The target was a DUF771 domain-containing protein from Staphylococcaceae.

Target sequence: MSEKTWWGMNDLIAHTGKGRKWLKENVLEVPRYKQEIQEFSHYAENNNDRYVFVGSKMKKFLEDNFSRIMNNK

Starting nanobody, numbered sequentially like the target: QVQLQESGGGLVQAGGSLRLSCAASGTFSSVYLRGWYRQAPGKERELVAGIFSRGGTIYADSVKGRFTISRDNAKNTVYLQMNSLKPEDTAVYYCAVLGLLSASSPDFYLYWGQGTQVTVSS

Folding the sequences together gives this model.
Amino acid sequence: MSEKTWWGMNDLIAHTGKGRKWLKENVLEVPRYKQEIQEFSHYAENNNDRYVFVGSKMKKFLEDNFSRIMNNK
Amino acid sequence: QVQLQESGGGLVQAGGSLRLSCAASGTFSSVYLRGWYRQAPGKERELVAGIFSRGGTIYADSVKGRFTISRDNAKNTVYLQMNSLKPEDTAVYYCAVLGLLSASSPDFYLYWGQGTQVTVSS
């Protein structure tokens, strides 16, 4: 019902149970995933910047790609 | 600090068009998205359209193909072109900016305009 519309990195960590480094290496910076995620997000460009995702779309992306993400390495 | 001024609302017949504008003043230190929400009487405020700082756009399913968001960064202004308007589009439309209250803020903050009424008659 009340899903958080805008996710940051902390929301992604809370949802997945994975740390920032793991998420960057296995999801956010994997080229084929990044290409898709960038359509509904803002990627942090420097230390004073933050990731922003559309929460519902990020949740769906993770659900649709769960097996691939877990077997990527 | 941040002020958002909407314009372009009004009364229009179904099938018609309106163009909303939102000029921002003040200093935005951490803007991630500019966009539009709307609220019909008795309903929750809903996201209509947004444009990310990098130029990507998102739309509510109910407005895809009919509404177009755009921006003029030099004027710090975003626009919502609304075509093929329906009575169901009747609402107060709010300009919104997604940013931070401070660099160390734990959560995002939505800055809101005062809203502009759009009324679509059948």

Nothing here was measured, and all structures and effects on binding are predictions.

## Mutant 1: F52I+I58L

The changes F52I+I58L altered the binder's CDR2, where F52 lay against target W6, F40, S41 and H42, and I58 also touched W6. The mutant ranked worse than the starting design. It had no reliable pose, and neither change could be blamed separately.

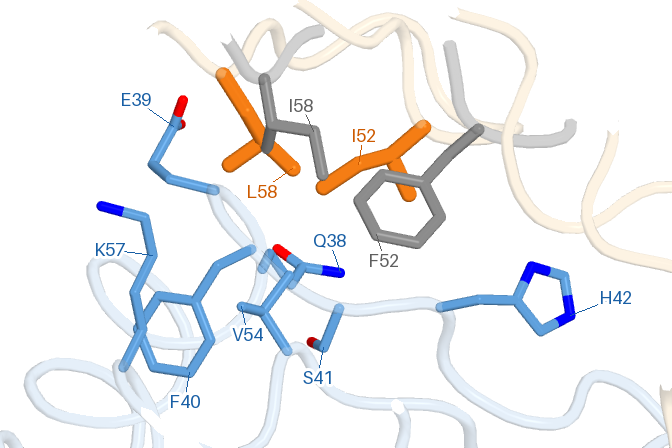
F52I+I58L near target F40, S41 and H42, with old side chains gray, new ones orange and target residues blue. The close-ups each come from a single predicted structure, whose polar contacts are dashed; some don't hold up in repeat predictions, and the text doesn't count them.

## Mutant 2: F108G

F108G removed a CDR3 ring that rested on target G8 and V52. Predicted affinity decreased sharply. The mutant could not be placed with confidence, but glycine presumably left this surface uncovered and loosened the loop.

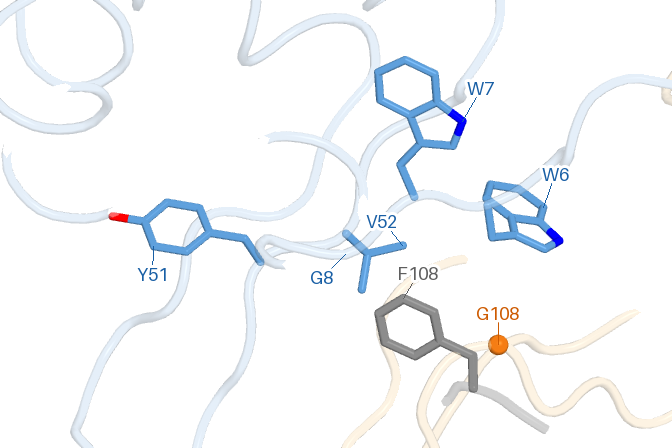
F108G beside target W6, G8 and V52.

## Mutant 3: S105N

S105N enlarged a CDR3 residue whose backbone hydrogen-bonded to target R50. The change was computed to be unfavorable. With the pose uncertain, crowding by the larger side chain was only a possible explanation.

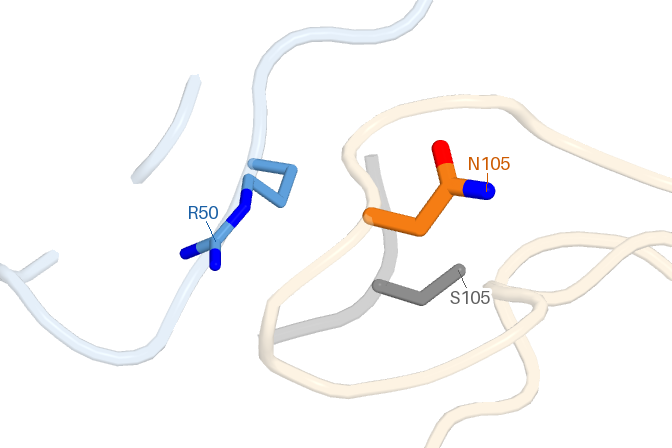
S105N beside target R50.

## Mutant 4: P106W

P106W replaced a CDR3 proline that just grazed target R50. The mutant ranked worse, and no dependable pose emerged. Proline restricts the backbone, so its value may have lain in shaping the loop.

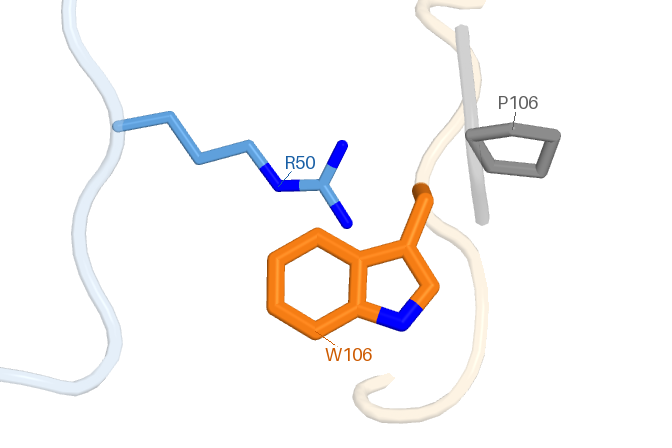
P106W, laid onto the earlier design's pose, near target R50.

## Mutant 5: L33I+G56N

L33I+G56N altered a CDR1 leucine touching target W6 and a CDR2 glycine with no lasting target contact. The pair was predicted to strengthen binding greatly and became the current lead.

I33 reached target V52 as well as W6, while N56 hydrogen-bonded to the backbone of target Q38 and S41. Binder Y32 gained a hydrogen bond to target D49, although binder R54 and A103 lost contacts. Closer nonpolar fit and the new polar anchor could both have helped.

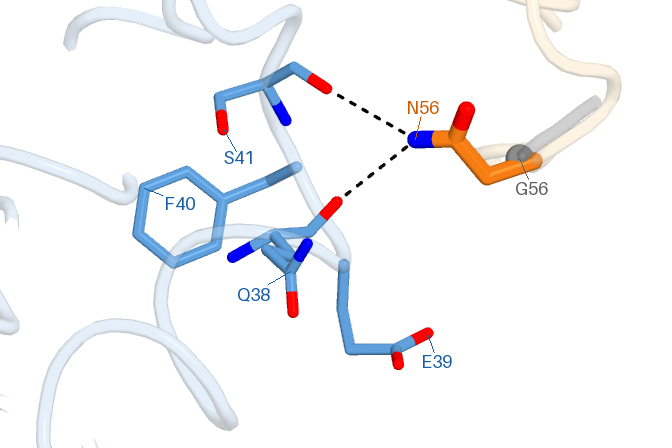
G56N beside target Q38, E39, F40 and S41.

## Mutant 6: F52L

F52L put leucine in place of the binder's ring against target W6, F40, S41 and H42. Predicted affinity fell far below that of the current lead. No trustworthy pose was obtained, but the result suggested that this patch needed a broad, flat side chain as well as a nonpolar one.

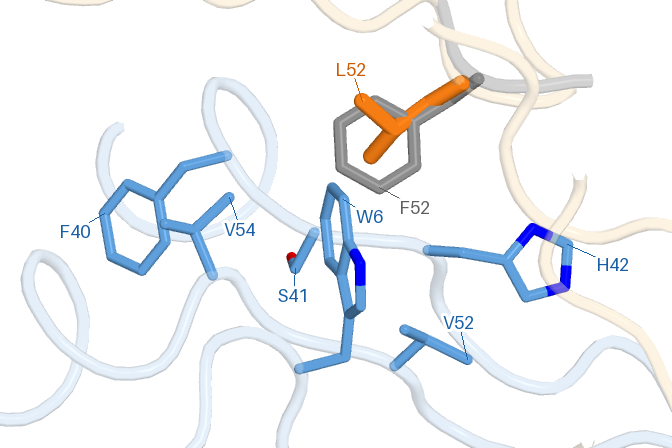
F52L among target W6, F40, S41 and H42.

## Mutant 7: S53Y+I58L

S53Y+I58L changed CDR2, where S53 brushed target H42 and I58 met target W6, F40 and V54. The combination ranked worse. Y53 found no stable partner, and L58 lost F40. Isoleucine's branching may have fitted better, though I58L was never tried alone.

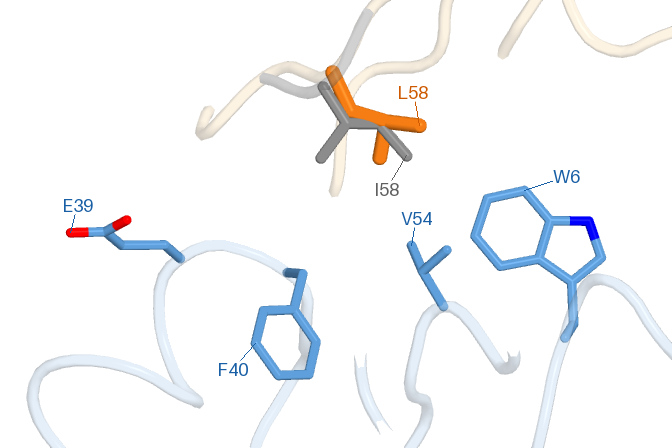
I58L beside target W6, F40 and V54.

## Mutant 8: I33Y+S104T

I33Y+S104T replaced the binder's isoleucine against target W6 and V52 and a CDR3 serine at the fringe of target R50. It was predicted to weaken binding severely.

Y33 kept only W6, and T104 made no persistent contact. The binder's framework also let go of W6, losing the hydrogen bond from Y37 and the contact from L47. Tyrosine was plausibly too bulky for this cluster, although S104T may have contributed.

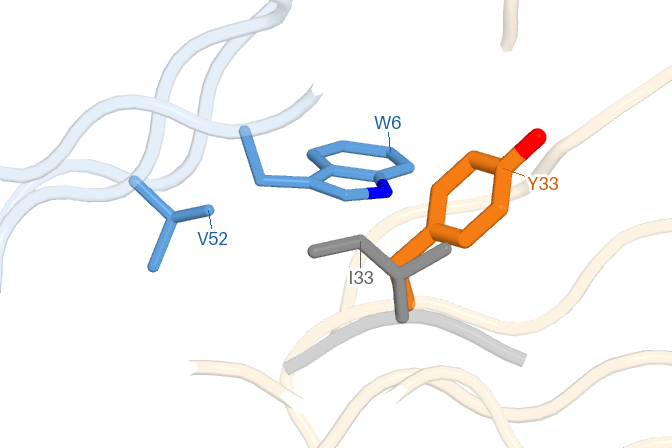
I33Y beside target W6 and V52.

## Mutant 9: L98I+P106E

L98I+P106E altered CDR3, where L98 leaned on target W6 and P106 skimmed target R50. The pair was computed to be unfavorable. I98 still touched W6, and E106 formed a salt bridge with R50, while binder F108 traded R50 for W6. The new charge pair perhaps failed to offset the loss of proline's rigidity or the altered shape at 98.

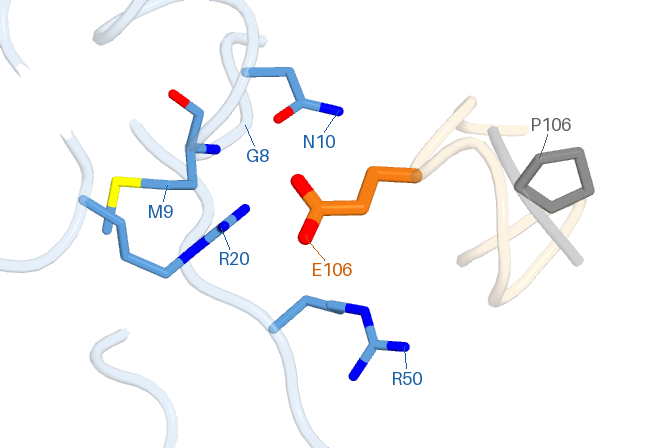
P106E near target G8, N10 and R50.

## Mutant 10: N56R+L100T

N56R+L100T replaced the binder's asparagine bonded to the backbone of target Q38 and S41, and a CDR3 leucine lying against target R50. The mutant ranked far worse.

R56 kept the Q38 bond and formed a salt bridge with target E39, but lost S41, and T100 scarcely reached R50. Binder I33 lost target V52, and binder F52 lost target W6, suggesting a disturbed nonpolar core.

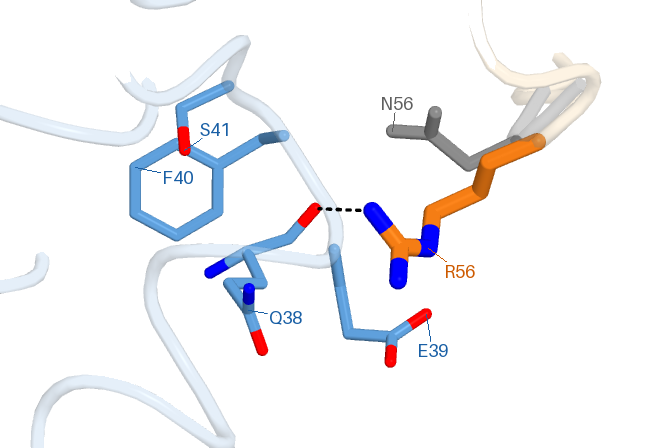
N56R beside target Q38, E39 and S41.

## Mutant 11: L100T

L100T alone shortened the binder's side chain against target R50. Predicted affinity was essentially unchanged, and the current lead stayed. T100 made only glancing contact with R50, binder Y32 lost its bond to target D49, and binder L110 gained contact with target W6. This tolerance pointed to N56R as the main liability in the previous mutant.

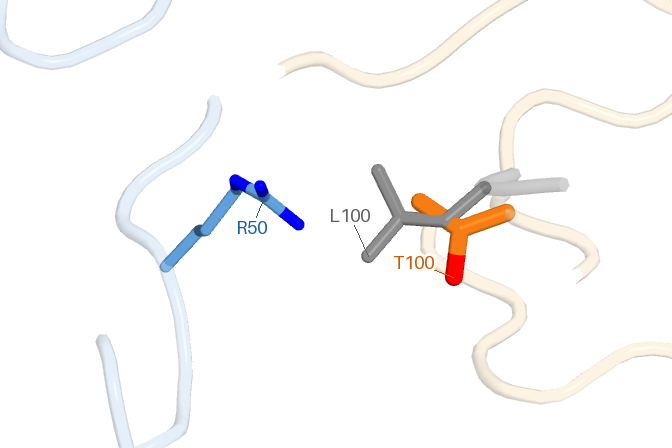
L100T beside target R50.

## Mutant 12: Y32F+A103D

In CDR1, Y32 lay against target H42, R50 and V52 and hydrogen-bonded to target D49, while A103 in CDR3 grazed R50. With Y32F+A103D, predicted affinity decreased.

F32 kept the ring contacts but lost the D49 bond, and D103 bonded to R50 through its backbone. The missing hydroxyl may have mattered, but the D49 bond had vanished harmlessly with L100T, so the aspartate was also suspect.

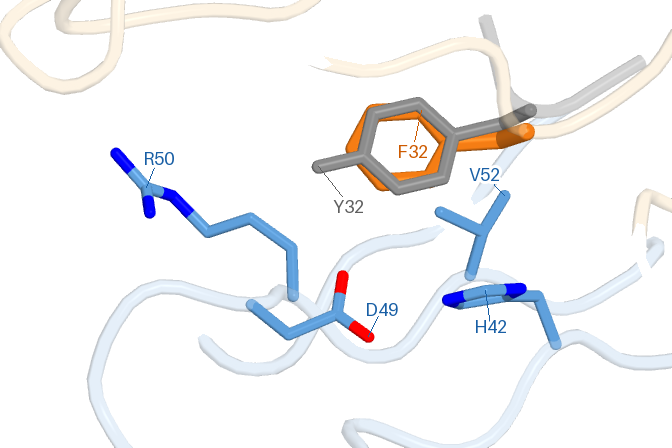
Y32F among target H42, D49, R50 and V52.

## Mutant 13: R54Q

R54Q replaced a CDR2 arginine that had no consistent target contact in the current lead. The change was predicted to strengthen binding and was carried forward. Q54 settled against target H42 and hydrogen-bonded to target E45 and the backbone of target Y43. A shorter amide, able to both donate and accept hydrogen bonds, apparently suited this loop better.

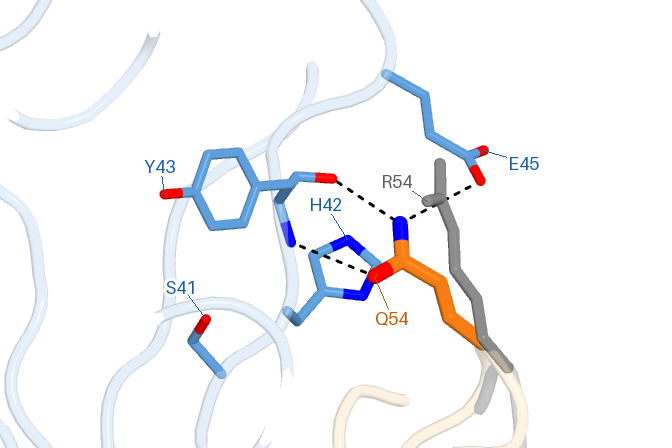
R54Q beside target H42, Y43 and E45.

## Mutant 14: S29Y+S105A

S29Y+S105A changed a CDR1 serine with no regular target contact and the CDR3 serine whose backbone bonded to target R50. The mutant ranked better and became the current lead.

Y29 made no lasting contact, and A105 kept the backbone bond. Binder A103 regained its own backbone bond to R50, and binder D107 formed a salt bridge with target K4, albeit near the like-charged target D11. Alanine may have helped CDR3 settle, but neither change was isolated.

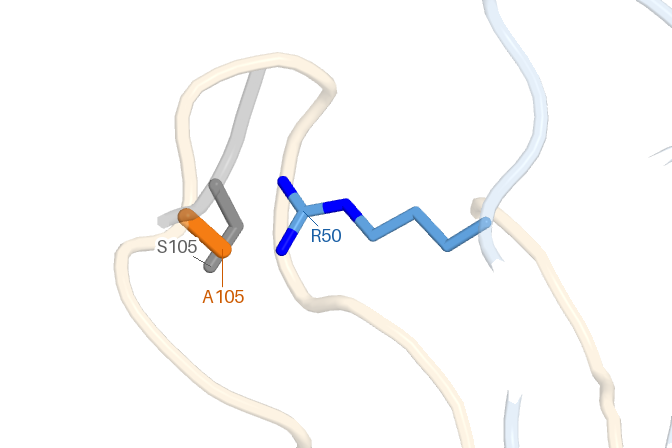
S105A beside target R50.

## Mutant 15: F52K+A105W

F52K+A105W replaced the binder's ring against target W6, F40, S41 and H42, and its alanine bonded through the backbone to target R50. The pair was computed to be highly unfavorable and gave no credible pose. A charge in the aromatic patch or bulk beside R50 could each have been responsible.

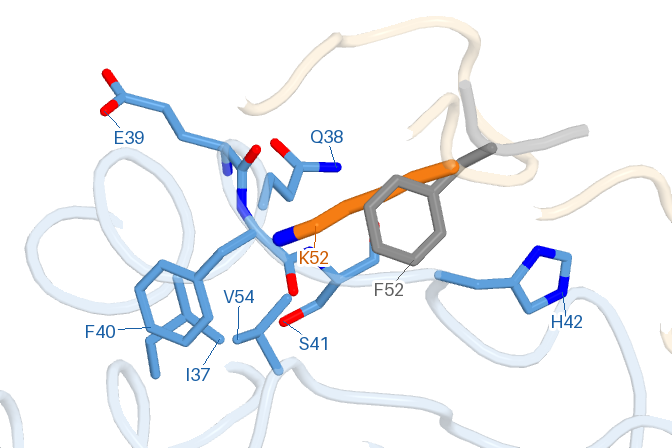
F52K, laid onto the earlier design's pose, near target F40, S41 and H42.

## Mutant 16: Y32T+Q54N

Y32T+Q54N shortened two binder residues: Y32, which engaged target H42, D49, R50 and V52, and Q54, which engaged target H42, Y43 and E45. Predicted affinity decreased steeply. The pose was unresolved, but threonine probably could not cover the ring's footprint, and asparagine may have fallen short of glutamine's partners.

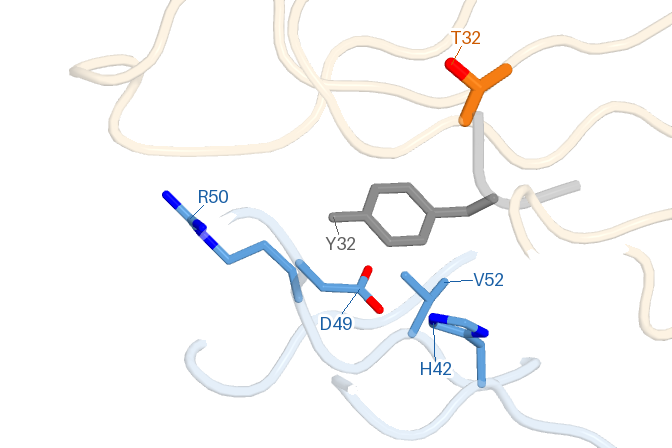
Y32T among target H42, D49, R50 and V52.

## Mutant 17: F52S

F52S exchanged the binder's ring on target W6, F40, S41 and H42 for a small polar group. The mutant ranked far worse. S52 only brushed S41, and binder I33 lost target V52. A new hydrogen bond from binder S53 to H42 seemingly could not repay the lost packing.

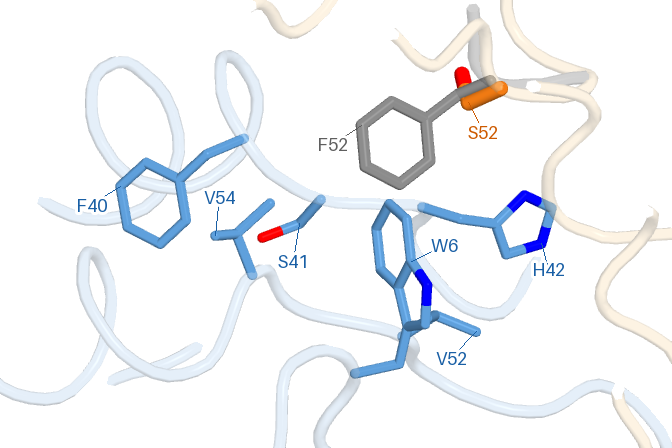
F52S among target W6, F40, S41 and H42.

## Mutant 18: F52M+L100I

F52M+L100I altered the same binder ring and the leucine against target R50. It was predicted to weaken binding greatly.

M52 retained target F40 and S41 but missed W6 and H42, while I100 still touched R50. Binder I58 also lost W6, and binder D107 lost its salt bridge to target K4. Since position 100 had tolerated threonine, the missing ring was the likelier cause.

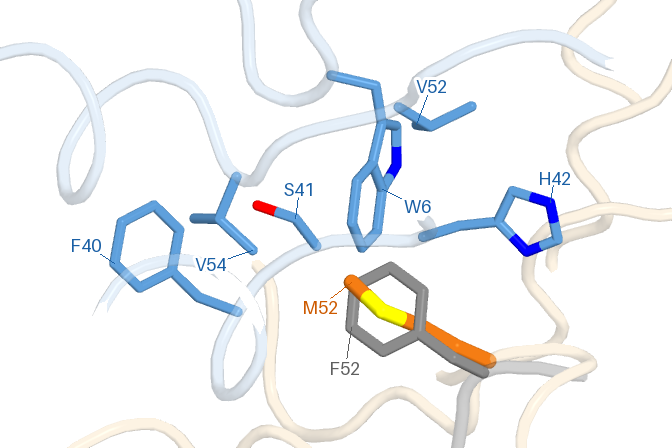
F52M among target W6, F40, S41 and H42.

## What the predictions favored

Mutant 14 was the best overall, carrying S29Y+L33I+R54Q+G56N+S105A. It ranked far better than the starting design and had a confidently modelled interface.

Final sequence: QVQLQESGGGLVQAGGSLRLSCAASGTFYSVYIRGWYRQAPGKERELVAGIFSQGNTIYADSVKGRFTISRDNAKNTVYLQMNSLKPEDTAVYYCAVLGLLSASAPDFYLYWGQGTQVTVSS

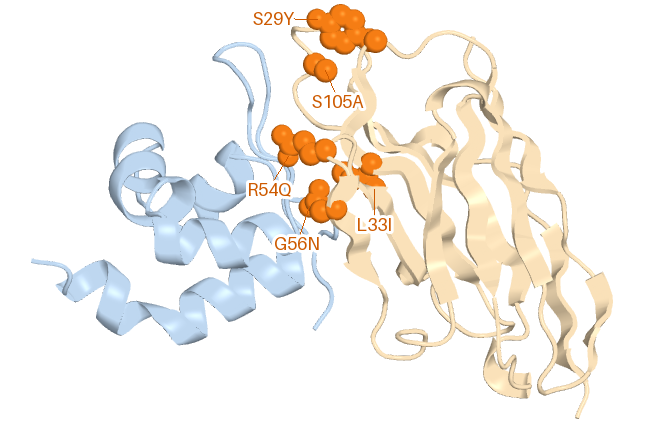
The final complex, with the target pale blue, the binder pale orange and side chains that differ from the start as orange spheres.

The predictions favored a close-fitting, largely nonpolar surround for target W6, built from binder I33, L47, F52, I58 and L98, with a hydrogen bond from Y37. Aromatic rings carried much of the interface: binder F52 over target W6 and F40 to H42, Y32 against target H42, R50 and V52, and F108 over target G8, R50 and V52. Every mutant lacking one of these rings ranked worse.

In CDR2, the favored side chains were neutral amides, with N56 bonding to the backbone of target Q38 and S41, and Q54 to target Y43 and E45. Near target R50, the predictions favored a small residue at binder 105, proline at 106 and hydrogen bonds from the CDR3 backbone, while position 100 was more forgiving.

The results argued against arginine at binder 54 or 56 and, less conclusively, against bulk at 33 or 105. A new salt bridge was not enough by itself, since the mutants that introduced one at 56 or 106 both had lower predicted affinity.